The starting design is an antibody Fv modelled against the bacterial competence protein ComFB, with its heavy CDR-H3 loop lying across a largely helical face.

Target sequence: MSELQSVHNYYERPVFNHIQENYLNVGLTENQLADMACIALNRIAPRYIRHDIDMSFYMSSEEYQEIQTRVEKAVKKAFKKVKKLDGLERT

Starting design: VH: QVQLQQSGTELMRPGASVKISCKAFGYTFRYFFFNWMKQRPGQGLDWIGYIDLEYGRTTNNRKFKGKATLTVDRSSSTAYMELSSLTSEDSAVYYCARSVLLNFYFRYWGQGTLVTVSA VL: DIVLTQSPTYLAVSLGQRATISCRASESLSPPQAQNIHWYQQKPGQPPKLLIYRLSRLASGIPARFSGSGSRTDFTLTINPVETDDVATYYCQQGDIHSSTFGSGTKLEIK

Folding the sequences together gives this model.
Amino acid sequence: MSELQSVHNYYERPVFNHIQENYLNVGLTENQLADMACIALNRIAPRYIRHDIDMSFYMSSEEYQEIQTRVEKAVKKAFKKVKKLDGLERT
Amino acid sequence: QVQLQQSGTELMRPGASVKISCKAFGYTFRYFFFNWMKQRPGQGLDWIGYIDLEYGRTTNNRKFKGKATLTVDRSSSTAYMELSSLTSEDSAVYYCARSVLLNFYFRYWGQGTLVTVSA
Amino acid sequence: DIVLTQSPTYLAVSLGQRATISCRASESLSPPQAQNIHWYQQKPGQPPKLLIYRLSRLASGIPARFSGSGSRTDFTLTINPVETDDVATYYCQQGDIHSSTFGSGTKLEIK
């Protein structure tokens, strides 16, 4: 069953990396950042793979740019949603 | 907060091998690549290759095939580069730097490791 | 592999003026491939410091007087106005999942 454990959504690494690079200093808790990752991933159609590098190795530059934009937009929308919910909970 | 700390200066003889390290601090996830660059005195930068911390897979510059071997210890977030069959041409400062799956620019660099090979 | 050739090798600019550093790629880069162009500043005894990433995006903590642009084979780092802190060597870089290549470097001096 170890081979089945390697199956994952391609977008996990890009989403997590984008949050770590751009959203650690925006006043959110670790739980809110995890919620943000969930929201962002649910806005992107999953792509299940076993080997991230193999898939990326065959992508065109156009596909890379589309994926980068897709991740950026989804994370930004997720951030706005988490901030809105945070405002409601603090009341 | 993200920091890469490299091992110290190495003084080596021709024909020997050396293993230098790069330890990452401040990362929440193991979803990044350690890259290695060579810089000889007064010269530019040569990319050696990268290794995926999570899965241990590598991509190497053909120029360094057989010269540099990249490994990683996931539990300590530490990358290693072994240089074999050292010659004076291997005398340089070696840098590690971080990249991620979709972004191959280097925001975070180690401080560099000087390797000197004297005949 | 793509070769990046920088010009000039040495650049002397008066304080307060514009410095223009060129990076020429050995192959024409499509608009998405141009996003693989990045720029670094390096001072003696220090690692390179990221200035511009993905062609034209300003890195965190870098003054707005640094800018990047270009297309196809010709890419430019512009420093305007040049300040004393800008005395350094500058490198362009092309990087993707397959490989990374650095330019030959440009040393900037104040006249």
């Amino acid at each position: 069953m170890s081979e089945l454990q390697s199956v994952h959504n391609y977008y996990e690494r890009p989403v997590f990396n984008h949050i770590q690079e751009n959203y650690l200093n925006v006043g959110l808790t670790e739980n809110q950042l995890a919620d943000m990752a969930c929201i962002a991933l649910n806005r992107i159609a999953p792509r299940y793979i076993r080997h991230d590098i193999d898939m990326s190795f065959y992508m065109s530059s156009e596909e890379y740019q589309e994926i980068q934009t897709r991740v950026e937009k989804a994370v930004k929308k997720a951030f706005k949603k988490v901030k809105k919910l945070d405002g409601l909970e603090r009341t | 907060q993200v920091q890469l700390q490299q091992s110290g200066t190495e003084l080596m003889r021709p024909g020997a091998s050396v293993k230098i390290s790069c330890k990452a601090f401040g990362y929440t996830f193991r979803y990044f690549f350690f890259n290695w660059m060579k810089q000889r005195p007064g010269q530019g930068l040569d990319w050696i290759g990268y290794i995926d911390l999570e899965y241990g897979r590598t991509t190497n510059n053909r120029k360094f095939k057989g010269k540099a071997t990249l490994t990683v210890d996931r539990s300590s977030s530490t990358a290693y580069m072994e240089l074999s069959s050292l010659t004076s041409e291997d005398s340089a400062v070696y840098y590690c730097a971080r990249s991620v799956l979709l972004n191959f620019y280097f925001r975070y660099w180690g401080q560099g490791t000087l390797v000197t090979v004297s005949a | 592999d793509i070769v990046l050739t920088q010009s000039p090798t040495y650049l002397a600019v008066s304080l307060g003026q514009r410095a223009t550093i060129s990076c020429r790629a050995s192959e024409s880069l499509s608009p998405p491939q141009a996003q693989n162009i990045h720029w670094y500043q390096q001072k003696p005894g220090q690692p390179p410091k990221l200035l511009i990433y993905r062609l034209s995006r300003l890195a965190s903590g870098i003054p707005a007087r640094f800018s990047g642009s270009g297309s196809r084979t010709d890419f430019t780092l512009t420093i305007n106005p040049v300040e004393t802190d800008d005395v350094a060597t500058y490198y362009c870089q092309q990087g993707d999942i397959h490989s990374s290549t650095f330019g030959s470097g440009t040393k900037l001096e104040i006249k």

Numbering is sequential along each chain, and antibody residues are marked heavy or light. In CDR-H3, heavy L101 and L102 rest against target P14 and its surroundings, while heavy F29 and Y31 of CDR-H1 cover target F16. Salt bridges join heavy D52 to target R13, heavy R98 and R107 to target E21, and light R54 and R57 to target E72.

Every structure here, like every gain, loss or tie, is a computed estimate and not a measurement. Each mutant is built on the current lead, initially the starting design, and compared with it.

The first mutant is light Q33Y, and its predicted effect is negative. The original CDR-L1 glutamine only grazes target S61, and the tyrosine version cannot be placed reliably on the target. A bulky ring may fit poorly at this edge.

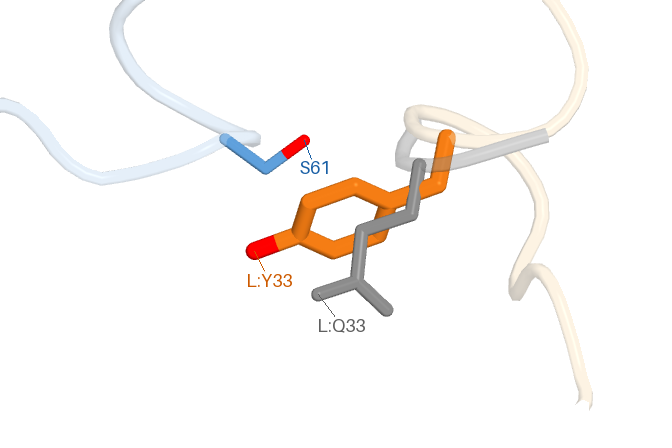
Light Q33Y near target S61, with the old side chain in gray, the new one in orange and target residues in blue. Only one of the repeated predictions is pictured each time, with dashes for its possible hydrogen bonds; the text counts only contacts that most of the models share.

With heavy F29D, computed binding goes down sharply. The phenylalanine lies against target F16, whereas the aspartate mutant finds no dependable binding position. A negative charge beside an aromatic patch is plausibly costly, since it gives up water without gaining a partner.

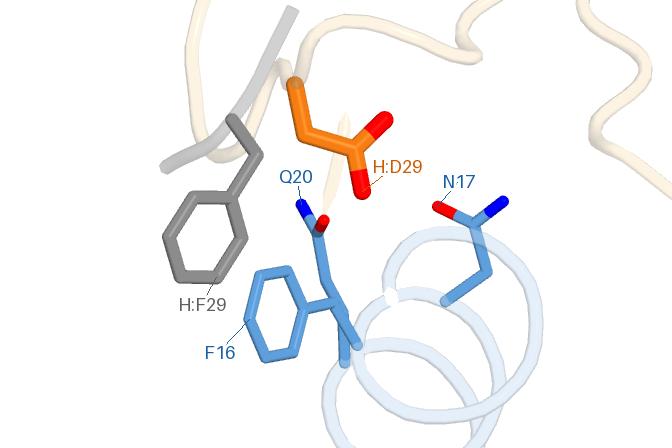
Heavy F29D laid onto the earlier design's pose, with target F16, N17 and Q20.

Heavy Y27L is expected to be a much weaker binder. The tyrosine merely brushes target Q20, yet with leucine the placement of the antibody becomes uncertain. So light a contact does not explain the loss; the ring may help shape CDR-H1.

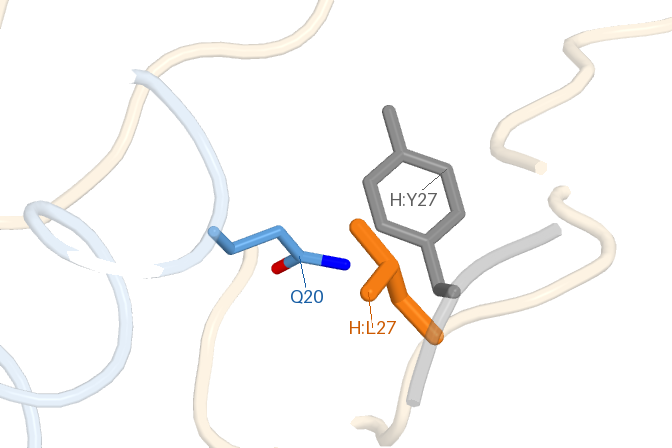
Heavy Y27L beside target Q20.

Next comes heavy R98H, which is far less likely to bind, by the model. The arginine forms a salt bridge with target E21, and no convincing complex emerges without it. Histidine is shorter and mostly uncharged at neutral pH, so it probably cannot replace that pairing.

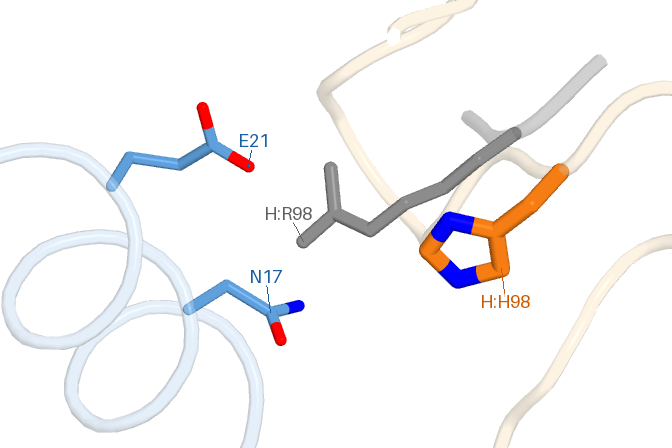
Heavy R98H with target N17 and E21.

For heavy F29A+F32W+L102F with light R54Y, the modelled interaction gets much weaker. In the lead, heavy L102 nestles among target P14, Y64 and Q68, heavy F29 covers F16, heavy F32 skims R13, and light R54 pairs with E72. The mutant's placement is unreliable, and with several anchors changed at once, none can be blamed alone.

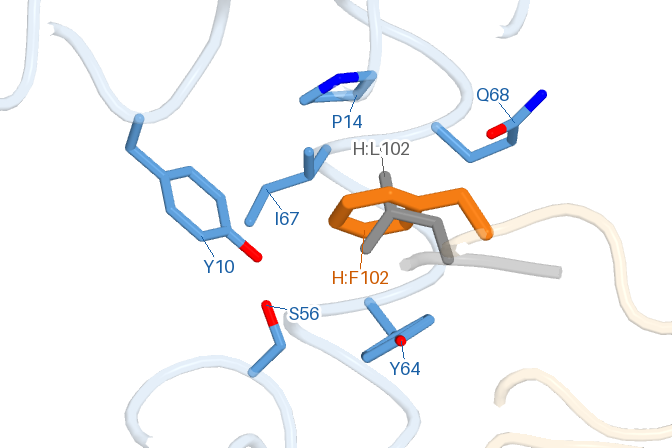
Heavy L102F with target Y10, P14, S56, Y64, I67 and Q68.

Heavy F29N+R57Y+V100G has a positive predicted effect and becomes the current lead. Heavy N29 trades the contact with target F16 for a hydrogen bond to Q20, so a neutral polar residue can work here. Heavy Y57 gives up the arginine's salt bridge to target D54 and lies against target D52 and I53, while heavy G100 nearly lets go of N17.

The antibody also shifts: heavy Y31 settles against target N17 and heavy E54 gains a salt bridge to R13, as contacts with target Y10, S61 and E62 fall away. The benefit may come from this reseating, and it belongs to the set as a whole.

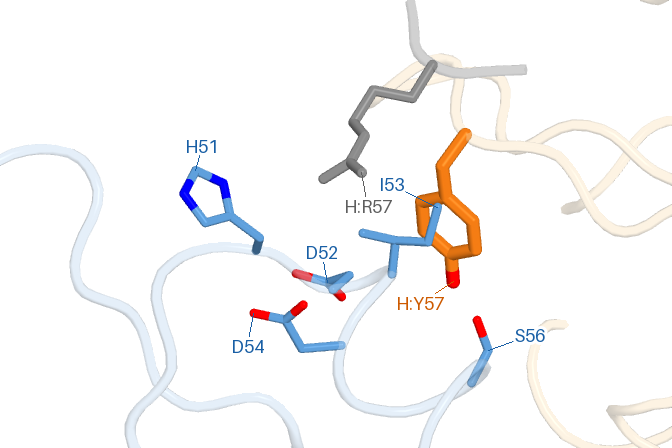
Heavy R57Y with target H51, D52, I53, D54 and S56.

Heavy R30Y+Y31W+Y55T leaves computed binding about level, so the lead is unchanged. Heavy W31 keeps the tyrosine's contacts with target R13, F16 and N17 but loses Q20, and heavy Y30 adds a backbone hydrogen bond to R13. The smaller heavy T55 largely withdraws from target R13 and D52. Gains and losses may cancel.

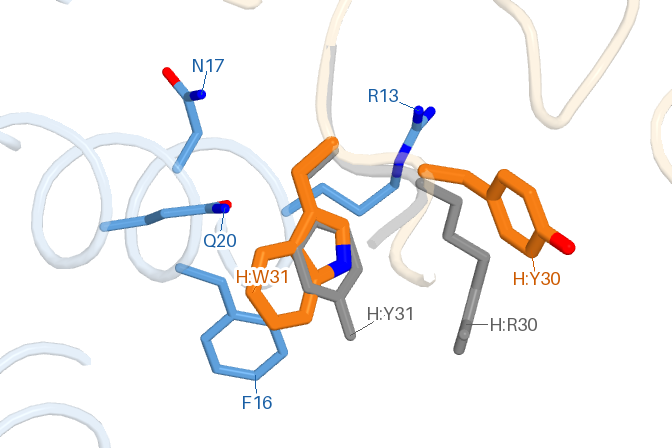
Heavy Y31W and R30Y with target R13, F16, N17 and Q20.

Light Q33A is expected to be a stronger binder and takes over as the lead. Alanine leans on target Q65, as glutamine does in the shifted complex, and heavy Y57 exchanges its contact with target D52 for a hydrogen bond to H51. Given the result with tyrosine, this position seems to prefer a small side chain, perhaps because it lets the loop settle.

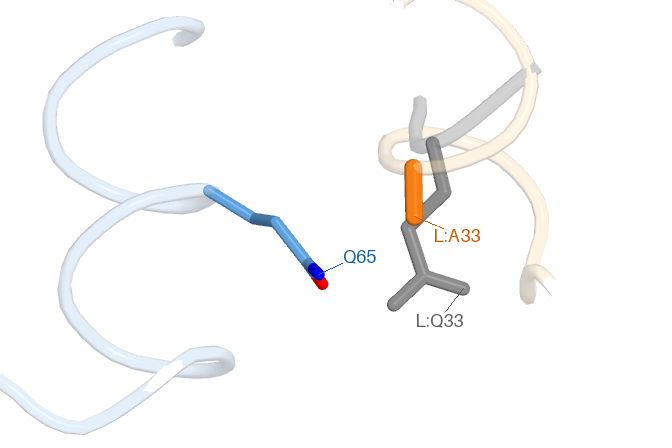
Light Q33A next to target Q65.

When heavy N103P joins light A33V+D96A, the predicted effect is strongly negative. The lead has heavy N103 hydrogen-bonded to target Q68, light A33 against Q65 and light D96 against Y64; the mutant has no trustworthy arrangement. Proline could distort CDR-H3, although the light mutations may contribute too.

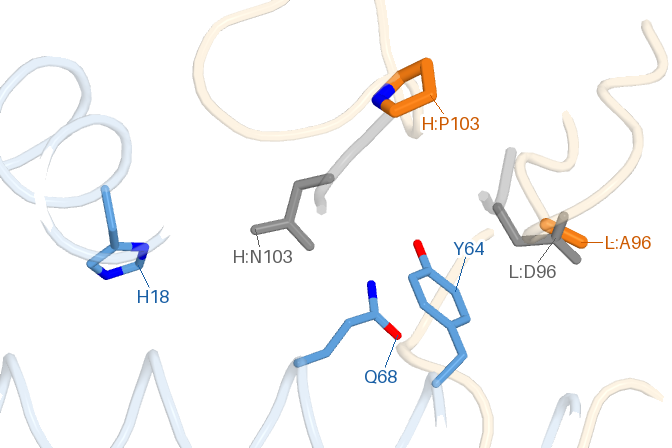
Heavy N103P and light D96A laid onto the earlier design's pose, with target H18, Y64 and Q68.

Heavy Y50F+D52K+L102I+Y105D is much less likely to bind, by the model. Heavy Y50 and Y105 make only marginal contacts, but heavy D52 pairs with target R13 and heavy L102 sits among P14, I67, Q68 and V71. No reliable complex is found. Lysine would face a like charge, and isoleucine branches closer to the backbone than leucine, so either could be responsible.

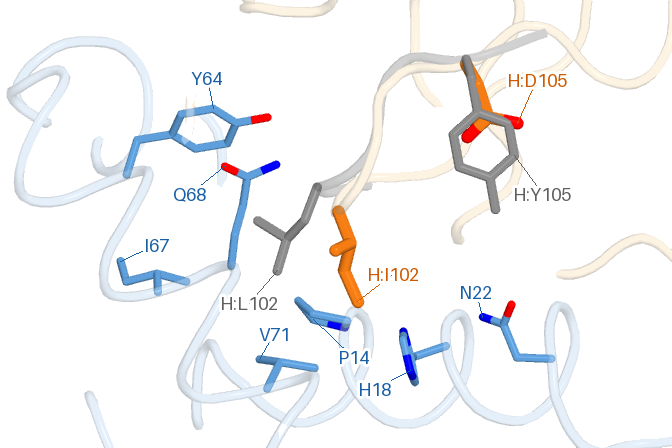
Heavy L102I and Y105D laid onto the earlier design's pose, with target P14, H18, N22, Y64, I67, Q68 and V71.

Computed binding drops steeply for heavy D52G+L102F+Y108H with light A33V. Glycine removes the acid that pairs with target R13, and phenylalanine may crowd the leucine's site near P14 and I67. The other mutations alter a faint contact with target E21 and the contact with Q65. The model cannot seat this mutant with confidence, so these causes remain guesses.

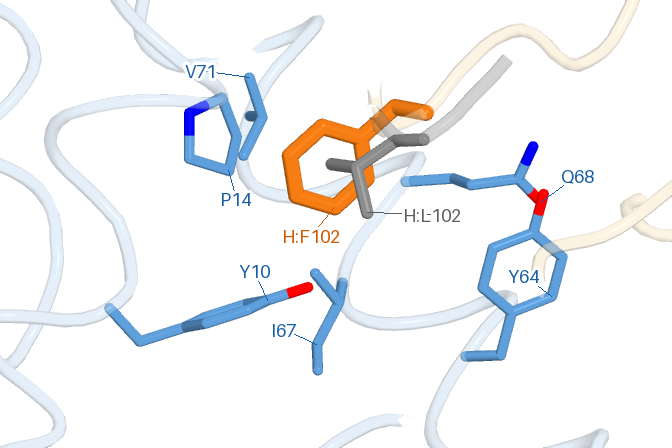
Heavy L102F laid onto the earlier design's pose, with target Y10, P14, Y64, I67, Q68 and V71.

Light A33G has an essentially neutral predicted effect, and the lead keeps its alanine. Removing the methyl group loosens the contact with target Q65, while heavy F104 moves against Y64. Being small may matter more here than touching Q65.

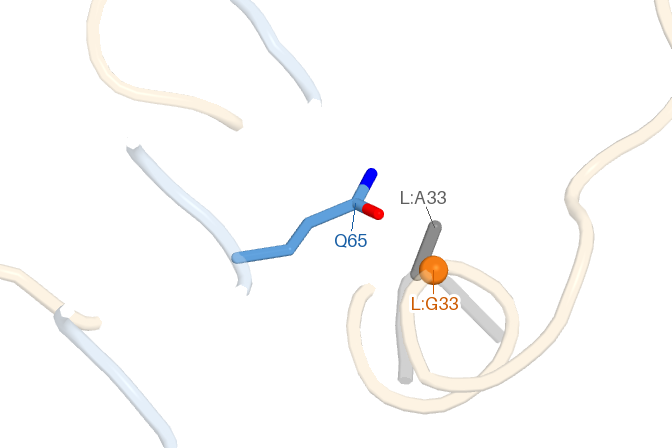
Light A33G next to target Q65.

With heavy L101F+N103F, the modelled interaction gets stronger, making this the current lead. Heavy F101 retains target R13 and P14 and adds N17. Heavy F103 replaces a hydrogen bond to target Q68 with broad contact across H18, Q68 and E72. Heavy Y105 and light Y53 both gain hydrogen bonds to target N22, although some contacts with target D52, Q65 and Q68 fade. The rings probably cover the helical surface more fully, but their shares cannot be separated.

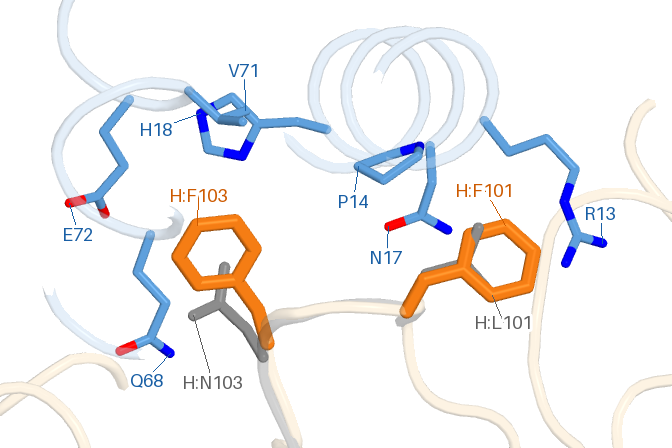
Heavy N103F and L101F with target R13, P14, N17, H18, Q68, V71 and E72.

Heavy F104M with light R54Y is expected to be a far weaker binder. Like the phenylalanine, heavy M104 hardly reaches target Y64. Light Y54 abandons the salt bridge to target E72 and instead rests on Q68 and hydrogen-bonds to it. Heavy F101 gains contacts, but heavy F103 loses target H18 and heavy Y57 its bond to H51. The missing charge pair is a likely cause, though methionine could also unsettle CDR-H3.

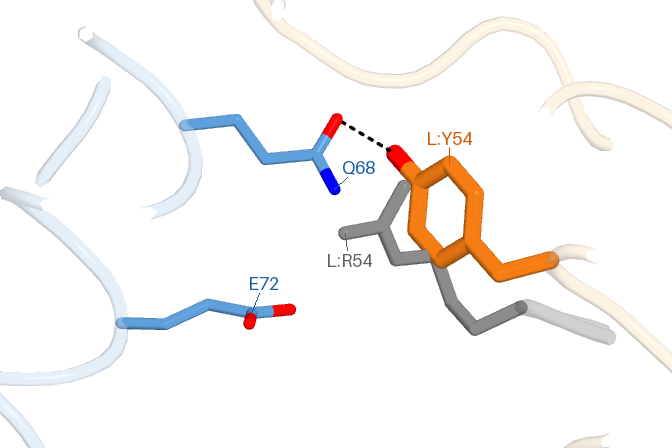
Light R54Y with target Q68 and E72.

Combining heavy D52S with light S30R+R57K+G95R sends computed binding far down. Serine cannot keep the salt bridge to target R13, and lysine shortens the side chain that pairs with E72. The new arginines add bulk and charge where the lead only skims target Q65 and Y64. Any of these might account for the absence of a well-defined complex.

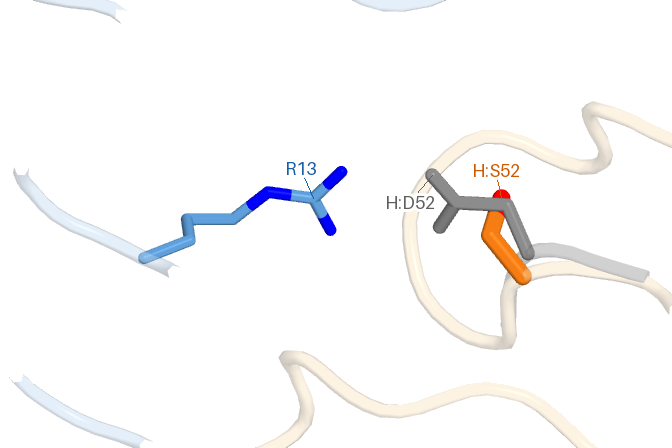
Heavy D52S laid onto the earlier design's pose, with target R13.

For heavy F101L+Y105R, the predicted effect is heavily negative. Heavy R105 keeps a hydrogen bond to target N22 and adds a salt bridge to E21, and heavy L101 makes backbone hydrogen bonds to N17 and Y64. However, the leucine loses target P14, and heavy L102 slides off Y64 and I67 toward H18 and Q68. The new polar contacts apparently do not repay the disturbed hydrophobic fit.

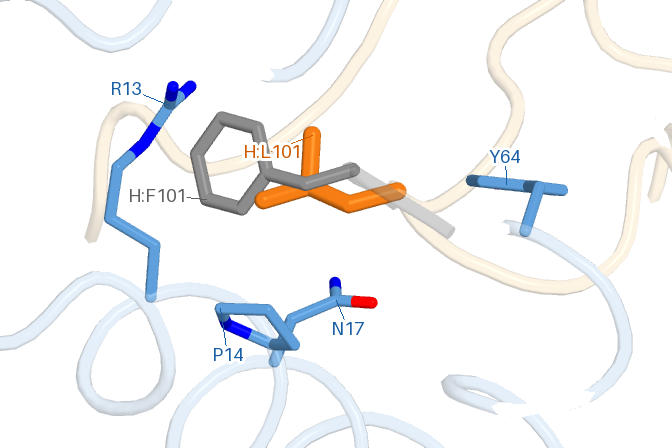
Heavy F101L with target R13, P14, N17 and Y64.

The model finds heavy Y31W+Y57D+R107N with light R54S much less likely to bind and gives it no firm placement. The mutations remove the heavy Y57 ring from target H51 and I53, along with the salt bridges from heavy R107 to E21 and light R54 to E72. Heavy W31 was tolerated in an earlier combination, so these losses are the likelier causes.

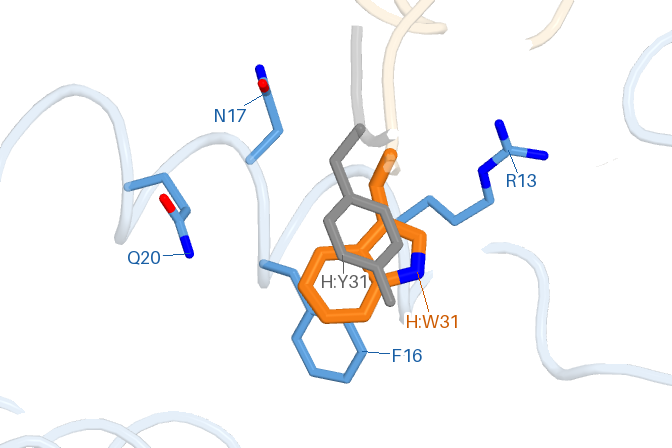
Heavy Y31W with target R13, F16, N17 and Q20.

Heavy Y27H+R30T with light P31E+A59Q is expected to be a stronger binder and becomes the lead. Heavy H27 lightly touches target L24 where the tyrosine brushed E30, and heavy T30 drops a faint contact with R13. Neither light position contacts the target consistently, before or after. Heavy R107 gains a hydrogen bond to the backbone of target E21, while light Y53 loses its bond to N22. These contacts do not clearly explain the gain, which may reflect loop shape or overall charge.

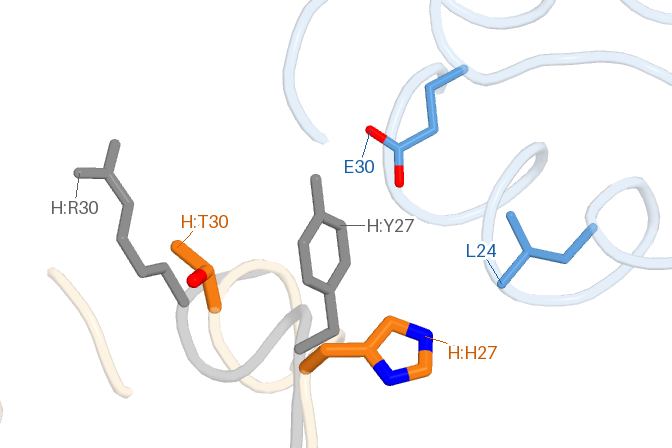
Heavy Y27H and R30T with target L24 and E30.

That mutant is the best design overall, carrying heavy Y27H+F29N+R30T+R57Y+V100G+L101F+N103F and light P31E+Q33A+A59Q. It is predicted to bind far more strongly than the starting design, and its interface is modelled with confidence.

Final design: VH: QVQLQQSGTELMRPGASVKISCKAFGHTNTYFFFNWMKQRPGQGLDWIGYIDLEYGYTTNNRKFKGKATLTVDRSSSTAYMELSSLTSEDSAVYYCARSGFLFFYFRYWGQGTLVTVSA VL: DIVLTQSPTYLAVSLGQRATISCRASESLSEPAAQNIHWYQQKPGQPPKLLIYRLSRLQSGIPARFSGSGSRTDFTLTINPVETDDVATYYCQQGDIHSSTFGSGTKLEIK

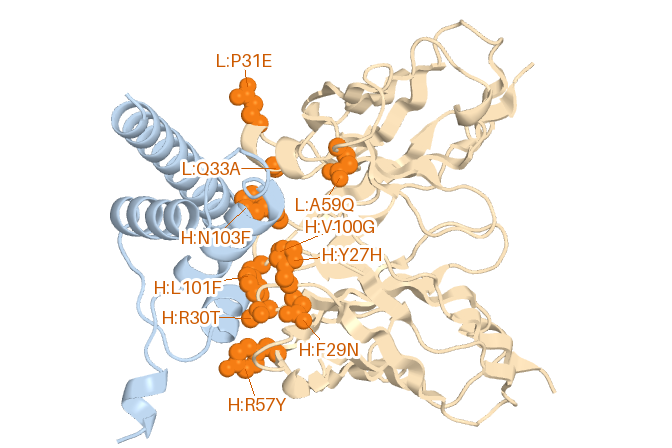
The final complex, with the target in pale blue, the antibody in pale orange and side chains that differ from the start as orange spheres.

Against ComFB, the predictions favor a hydrophobic CDR-H3 flanked by matched charges. At the center, they favor phenylalanines at heavy 101 and 103, covering target R13, P14 and N17 on one side and H18, Q68 and E72 on the other. Between them, leucine at heavy 102 fits against target P14, Y64, I67 and V71. Aromatic residues also suit heavy 31, over target R13, F16 and N17, and heavy 57, beside H51 and I53.

Around this core, the predictions favor an acid at heavy 52 for target R13, arginines at heavy 98 and 107 for E21, and arginines at light 54 and 57 for E72. Only heavy R98 is tested alone, so the evidence for the others comes from combinations. At the edges, light 33 does best as alanine or glycine, heavy 29 accepts a neutral amide, and heavy 27 seems to prefer a ring.

The predictions argue against a bulky ring at light 33, aspartate at heavy 29, leucine at heavy 27, and combinations that replace heavy L102 or break the salt bridges to target R13, E21 or E72. They also disfavor adding polar contacts at the expense of the hydrophobic fit of CDR-H3.